Shaping an antibody against an HNH endonuclease

A tryptophan sits on one helix of our target, an HNH endonuclease from Sphingomonadales, beside a second helix that mixes oily leucines with charged glutamates. This is the surface our binder, an antibody Fv, faces.

The target sequence is: MGAPVKHLRMKPKYSPVMNAAEKRHKAWIKSLACIGCGVVGRSDAHHTLLSVPGKRWRRDHEYLIPVCPDCHQGKNGIHGIGNELTWCERNNVDIRAASNLRAESIELGILTCLTA

The starting antibody is: VH: QVQLLESGGKLVKPGGSLRLSCAASGFTISDYSMIWIRQAPGKGLEWISYITRFQGIKIYADSLMGRFTISRDNAKNSLYLQMNSLRTEDTAVYYCARVESEPYNRRRRVYYFDHWGQGTLVTVSS VL: DIVMTQSPLSLPVTPGEPASISCRSSQSVDPDDPLNNLEWYLQKPGQSPQLLIYLISNRASGVPDRFSGSGSGTDFTLKISRVEAEDAGVYYCMQRFLESYTFGGGTKVEIK

Modelled complex:
Amino acid sequence: MGAPVKHLRMKPKYSPVMNAAEKRHKAWIKSLACIGCGVVGRSDAHHTLLSVPGKRWRRDHEYLIPVCPDCHQGKNGIHGIGNELTWCERNNVDIRAASNLRAESIELGILTCLTA
Amino acid sequence: QVQLLESGGKLVKPGGSLRLSCAASGFTISDYSMIWIRQAPGKGLEWISYITRFQGIKIYADSLMGRFTISRDNAKNSLYLQMNSLRTEDTAVYYCARVESEPYNRRRRVYYFDHWGQGTLVTVSS
Amino acid sequence: DIVMTQSPLSLPVTPGEPASISCRSSQSVDPDDPLNNLEWYLQKPGQSPQLLIYLISNRASGVPDRFSGSGSGTDFTLKISRVEAEDAGVYYCMQRFLESYTFGGGTKVEIK
Repeated sequence: MGAPVKHLRMKPKYSPVMNAAEKRHKAWIKSLACIGCGVVGRSDAHHTLLSVPGKRWRRDHEYLIPVCPDCHQGKNGIHGIGNELTWCERNNVDIRAASNLRAESIELGILTCLTA
Repeated sequence: QVQLLESGGKLVKPGGSLRLSCAASGFTISDYSMIWIRQAPGKGLEWISYITRFQGIKIYADSLMGRFTISRDNAKNSLYLQMNSLRTEDTAVYYCARVESEPYNRRRRVYYFDHWGQGTLVTVSS
Repeated sequence: DIVMTQSPLSLPVTPGEPASISCRSSQSVDPDDPLNNLEWYLQKPGQSPQLLIYLISNRASGVPDRFSGSGSGTDFTLKISRVEAEDAGVYYCMQRFLESYTFGGGTKVEIK
């Protein structure tokens, strides 16, 4: 007698509520050119799990990359390919991009005002 | 020994273009954010542009209105400033500087300009 | 836009005497916020600028302890306890606010 089949537990599909610094960071990310193709003015903020440390990956809003709709949802985009690491390799995107952009957002003074 | 050496400053006519170079030695330029700052003759310092070390995010002073472009060539260990539509008020000594940092607390770092080049003079005159 | 006002514009000083330079900002500085940082730079005659003080009061590496920075809110002071000949030059305060960097107009320290 085997155990009943269970569905794999899905991770939450939504991010926690953003604080003011995270909202500034997201807006800033959306102002950048698409990291995949370089197109300006069309970026959305993609929450990545690549190079996200420990418990911090659960806050999503600090680990974002700018991607246009085609690079995000298109046939050759992150979701079209279905593998973010493969997409990074094909488009010469550093897998540390979100971590590096977070560090530079802090450097530029965008993310570091966490108490405001 | 950390050194920065600017070059390419010369006399140009209004409306002209010029590219400045900043050669880094004693460190790898891609390990640091970099900044351009200028000083008009007899005047104080004015920030021009900033480029971040990892992603090369480029920030400019609003007063430039898109006339200048900062860039970096890691293979040549050099920083550049492309200046277009030059005006007489762009006459200045142009400095590049290295942005250094240290921890402020576990979430934040403090950034400052620890090494500057010697400067290169740009003169915009008819 | 931030306005940084320095005084005096020129400061003749006898060697061995103290010097005091004032910097006033139109934008309040928070010493616990690196987004809103105040720094001091020295440009010696014929040289490029060099960092003296960051975050209002922290001396940069290699800067002698005769230099001290202080202040809060909008008013800041750089003091030199005993001026030496090599301290001659133009002193600039600089405020970082978000992505913007604004320098004061400078104070020329001259050795009499």

Every structure and every shift in binding here comes from computation, not experiment. Antibody residues carry H: or L: for the heavy or light chain and are numbered sequentially along each; residues without a prefix are the target's. Each variant is compared with the template, the best design so far.

We begin with H:Gly56Lys + H:Arg109Lys. The glycine, in CDR-H2, grazes Glu104, and the arginine has no lasting contact. Predicted affinity is far lower, and the model cannot place the antibody reliably. The loop may need glycine's flexibility, though either change could be responsible.

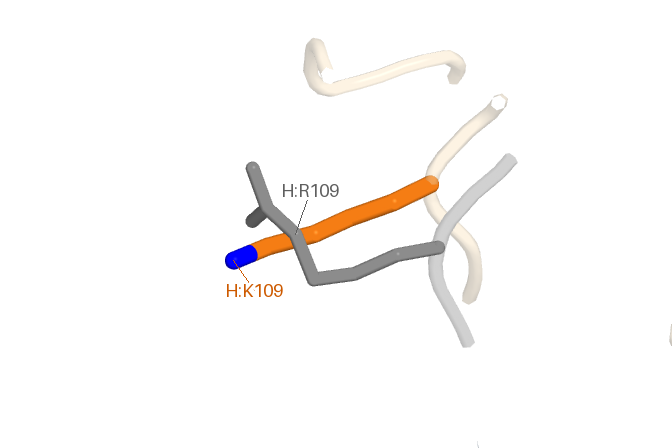
H:Arg109Lys is overlaid on the template's pose, with the old side chain gray, the new one orange and no target residue, otherwise blue, near enough to draw. The close-ups each come from a single predicted structure, whose polar contacts are dashed; a bond that most other predictions lack is treated as absent in the text.

H:Gly56Ser + H:Tyr111Lys revisits that glycine and replaces a CDR-H3 tyrosine lying against Glu107. Again predicted affinity is much lower, with no dependable pose. Lysine might seem a natural partner for glutamate, but any benefit is hidden by the loss of the ring, the glycine or both.

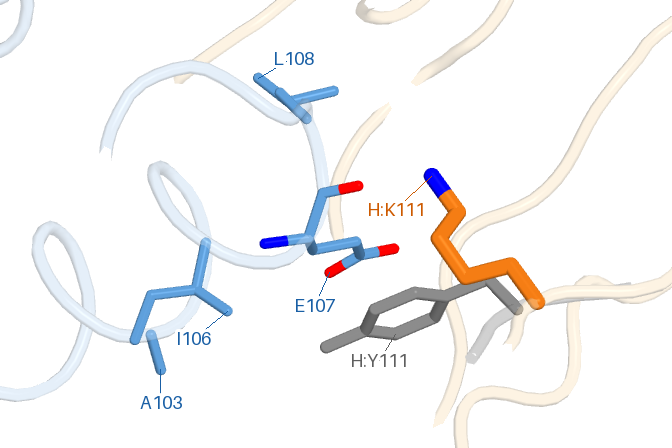
H:Tyr111Lys is overlaid on the template's pose near Ala103, Ile106, Glu107 and Leu108.

Next comes H:Gln55Gly + H:Tyr111Asn. The glutamine rests against Asn100, Leu101 and Glu104, and its backbone hydrogen-bonds to Glu104. The result is a far lower predicted affinity. The docking is uncertain, but shrinking two contacting side chains plausibly removes too much surface.

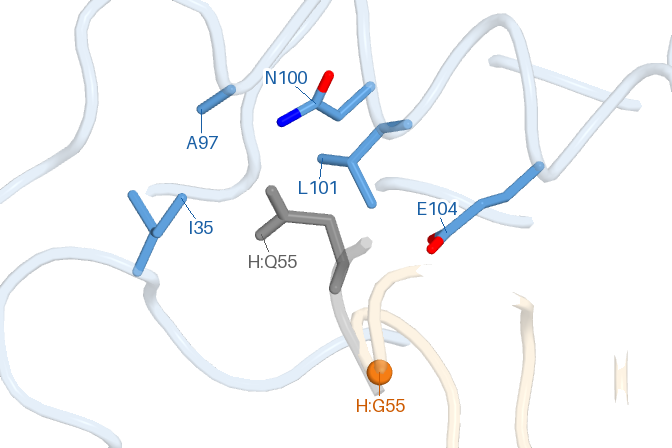
H:Gln55Gly is shown with Ile35, Ala97, Asn100, Leu101 and Glu104.

H:Gln55Met + L:Asp33Asn changes the same glutamine, along with a CDR-L1 aspartate that stays clear of the target. Predicted affinity is higher, and this becomes the template. Methionine keeps the glutamine's contacts and adds Ala97, while the asparagine makes none. A flexible, nonpolar chain probably suits the patch around Ala97 and Leu101, although the lost charge may also contribute.

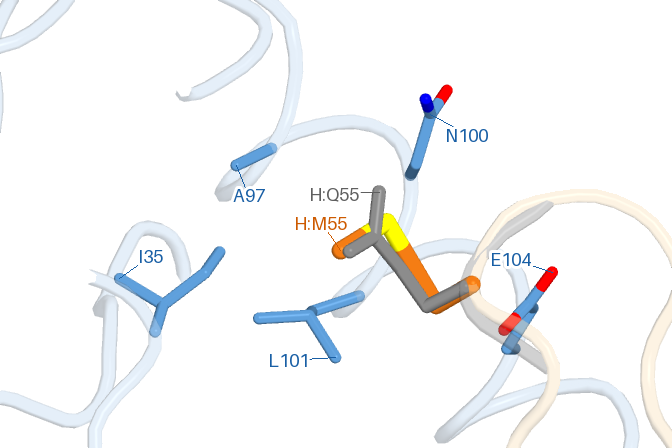
H:Gln55Met is shown with Ile35, Ala97, Asn100, Leu101 and Glu104.

In H:Arg106Ile + H:Tyr111Leu, the arginine starts out brushing Ala116 and the tyrosine against Glu107. Predicted affinity is about unchanged, so the template stays. The antibody shifts, with isoleucine meeting Ala116 and leucine meeting Leu108. H:Ser33 and H:Tyr50 lose their hydrogen bonds to Glu107, but H:Arg53 forms a salt bridge with it, perhaps in compensation.

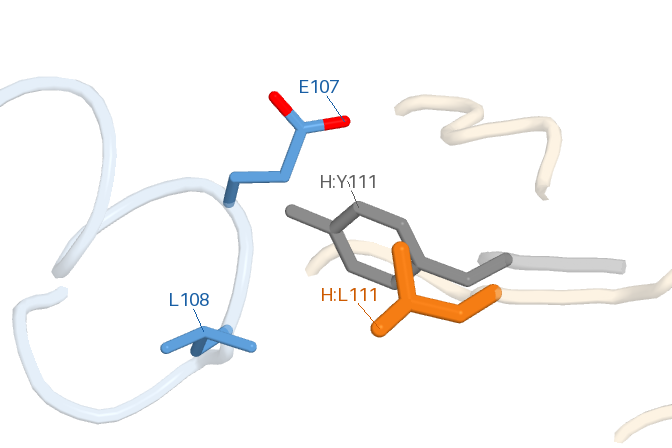
H:Tyr111Leu is shown near Glu107 and Leu108, with the template overlaid on the new pose.

Now take H:Ser33Trp + L:Pro34Tyr. The serine hydrogen-bonds to Glu107, and the proline touches Thr112. This pair has much lower predicted affinity and no trustworthy placement. A tryptophan may simply not fit where a small hydroxyl meets the glutamate, but the tyrosine's share is unknown.

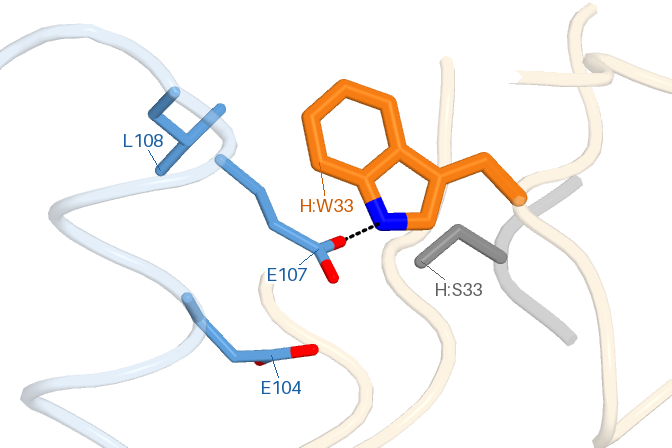
H:Ser33Trp is shown with Glu104, Glu107 and Leu108.

H:Thr52Arg + H:Val99Tyr replaces a threonine that hydrogen-bonds to Glu104 and nestles against it and Leu108, plus a valine just within reach of Glu107. Predicted affinity comes out far lower, with no settled pose. Both replacements are bulky, so crowding may outweigh any attraction between arginine and the glutamates.

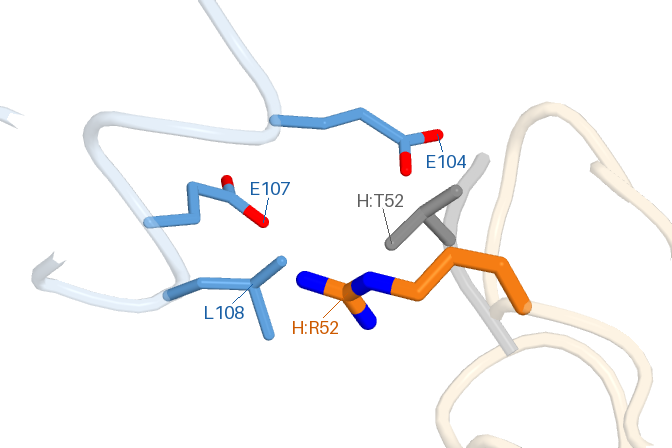
H:Thr52Arg is shown with Glu104, Glu107 and Leu108.

With H:Phe54Tyr + H:Ile57Phe, we change a ring lying on Asn100 and Glu104 and an isoleucine touching Trp28, Leu32 and Leu101. Here predicted affinity is much lower. Tyrosine preserves the old contacts, including a backbone hydrogen bond to Glu104, but the new phenylalanine reaches only Leu108, and H:Tyr50 loses that leucine. I suspect the ring fits this hydrophobic patch less well than a branched chain.

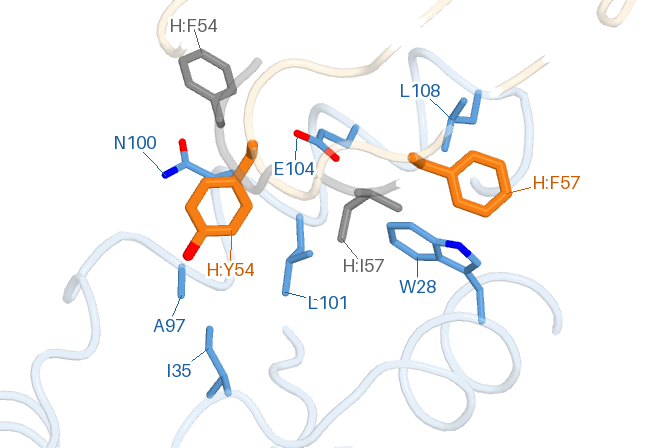
H:Phe54Tyr and H:Ile57Phe are shown with Trp28, Ala97, Asn100, Leu101, Glu104 and Leu108.

H:Thr52His + L:Pro34Thr returns to the threonine at Glu104 and the proline at Thr112. We get far lower predicted affinity, and the model finds no convincing arrangement. Histidine can hydrogen-bond, but its ring may be too large for the threonine's place.

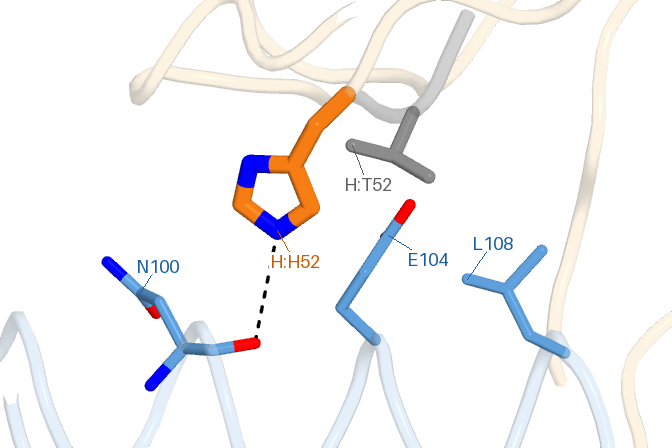
H:Thr52His is shown with Asn100, Glu104 and Leu108.

Consider H:Arg106Pro + L:Glu99Met. The arginine skims Ala116, while the glutamate, in CDR-L3, hydrogen-bonds to Trp28 and touches Ile110. Predicted affinity is higher, and both changes enter the template. Proline has no lasting contact, but methionine lies against Trp28, Leu108 and Ile110 and makes a backbone-to-backbone hydrogen bond with Leu108. Those oily neighbors probably prefer it to a charge, though proline might help by stiffening its loop. H:Arg107 also comes near the like-charged Arg102.

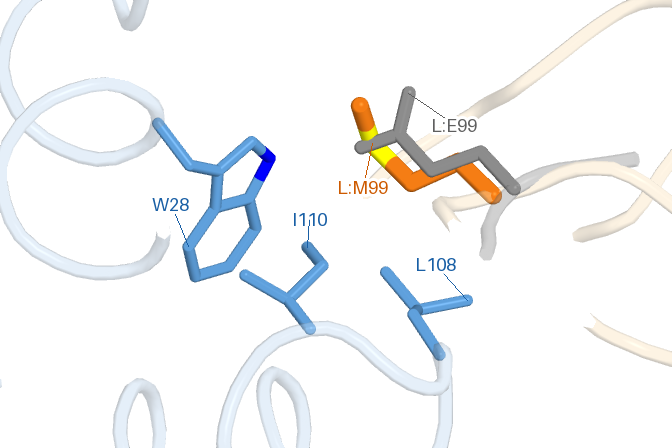
L:Glu99Met is shown with Trp28, Leu108 and Ile110.

L:Leu98Pro + L:Tyr101Leu alters a leucine resting on Arg24 and a tyrosine at the fringe of Glu107 and Leu108. The pair gives higher predicted affinity and is carried forward. Proline contacts Gly109 and Leu114, and the new leucine stays off the target. Elsewhere, L:Leu35 meets Gly109, H:Ile57 meets Leu108, and the H:Arg53 backbone hydrogen-bonds to Glu104. A reshaped CDR-L3 may seat the whole antibody more snugly.

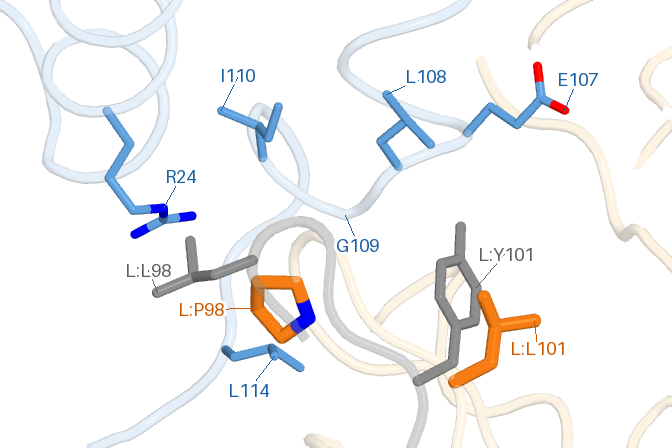
L:Leu98Pro and L:Tyr101Leu are shown with Arg24, Glu107, Leu108, Gly109, Ile110 and Leu114.

H:Thr52Val + H:Arg107Lys swaps the hydroxyl that bonds to Glu104 for a methyl and changes the arginine near Arg102. Predicted affinity is far lower. The pose moves, and the lysine's backbone hydrogen-bonds to Arg102. Valine touches Glu104, Glu107 and Leu108, but the threonine's hydrogen bond is gone, as are the backbone bonds from H:Arg53 and H:Phe54 to Glu104. Since valine is about threonine's size, the hydroxyl itself seems to matter.

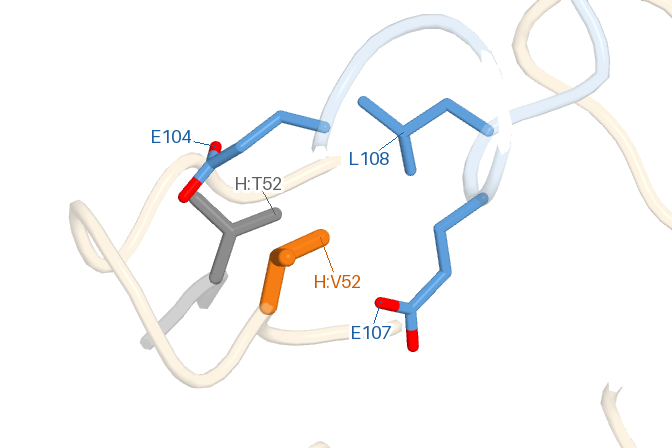
H:Thr52Val is shown with Glu104, Glu107 and Leu108.

Then we have H:Ile59Phe + H:Tyr111Trp, enlarging residues that lie on Leu108 and Glu107, respectively. Much lower predicted affinity follows. Both rings make only glancing contact, and the antibody shifts, trading the H:Ser33 and H:Tyr50 bonds to Glu107 for the H:Arg53 salt bridge. That trade was tolerated earlier, so the likelier cost is poorer packing around Leu108.

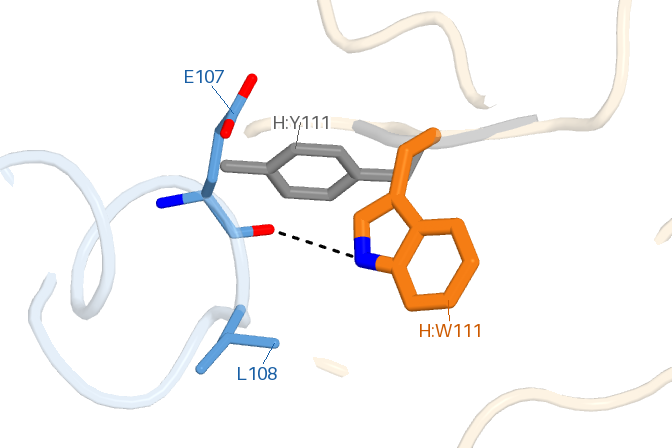
H:Tyr111Trp is shown near Glu107 and Leu108, with the template overlaid on the new pose.

H:Thr52His + H:Arg53His changes two residues that hydrogen-bond to Glu104, the arginine through its backbone. Predicted affinity is again far lower. In a shifted pose, H:His52 touches Glu104 without bonding, H:His53 loses contact, and H:Met55 leaves Ala97 and Asn100. The loop appears to have lost its anchor on the glutamate.

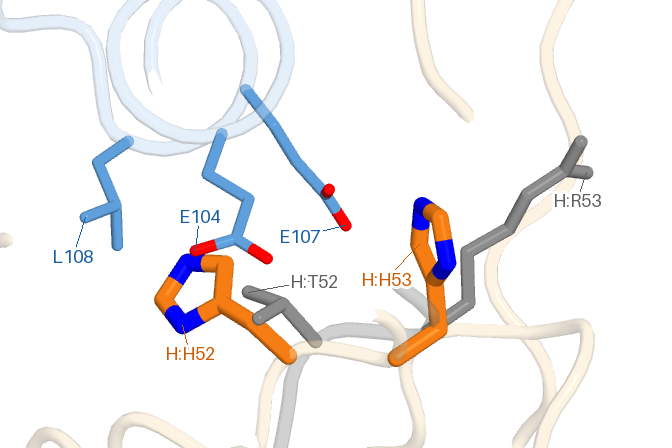
H:Thr52His and H:Arg53His are shown with Glu104, Glu107 and Leu108.

L:Pro34Gln + L:Pro98Val replaces one proline touching Thr112 and another touching Gly109 and Leu114. Predicted affinity holds about level, and we keep the template. Glutamine makes no lasting contact, while valine forms a backbone-to-backbone hydrogen bond with Gly109. New CDR-H3 contacts with Arg102, Leu114 and Ala116 may offset packing lost elsewhere. Neither proline looks essential.

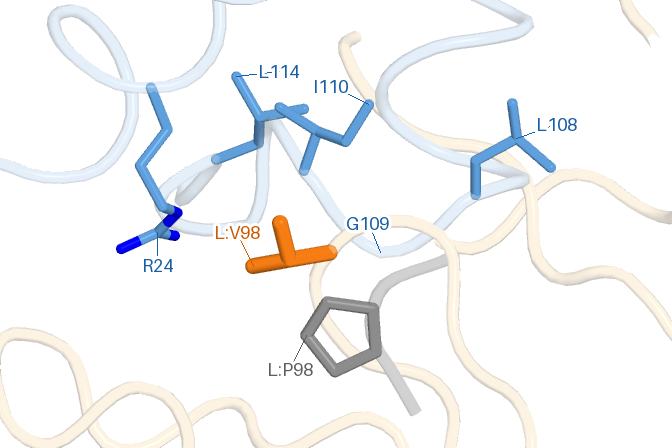
L:Pro98Val is shown with Arg24, Leu108, Gly109, Ile110 and Leu114.

The best design therefore carries H:Gln55Met + H:Arg106Pro + L:Asp33Asn + L:Leu98Pro + L:Glu99Met + L:Tyr101Leu. Its predicted affinity is far higher than the starting antibody's, and its interface is modelled with confidence.

Its sequence is: VH: QVQLLESGGKLVKPGGSLRLSCAASGFTISDYSMIWIRQAPGKGLEWISYITRFMGIKIYADSLMGRFTISRDNAKNSLYLQMNSLRTEDTAVYYCARVESEPYNPRRRVYYFDHWGQGTLVTVSS VL: DIVMTQSPLSLPVTPGEPASISCRSSQSVDPDNPLNNLEWYLQKPGQSPQLLIYLISNRASGVPDRFSGSGSGTDFTLKISRVEAEDAGVYYCMQRFPMSLTFGGGTKVEIK

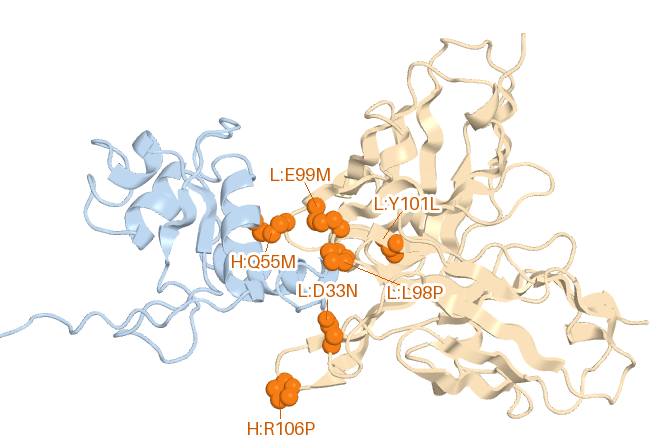
The final complex shows the target in pale blue and the antibody in pale orange, with changed side chains as orange spheres.

So what does this target want? The changes came in pairs, which leaves individual credit an inference, but the predictions favor small, well-placed hydrogen-bond donors at the glutamates. H:Thr52 and the backbone of positions H:53 to H:55 hold Glu104, and every variant replacing that threonine has far lower predicted affinity. H:Ser33 and H:Tyr50 hold Glu107, with H:Tyr111 alongside, although one other arrangement there does about as well.

Around those bonds, the predictions favor nonpolar side chains of moderate size: H:Met55 at Ala97 and Leu101, H:Ile57 at Trp28 and Leu32, H:Ile59 at Leu108, L:Met99 at Leu108 and Ile110, and proline or valine at L:98 beside Gly109. They argue for keeping H:Gly56, and against forcing larger rings into the center of the interface or adding positive charge merely because a glutamate is nearby.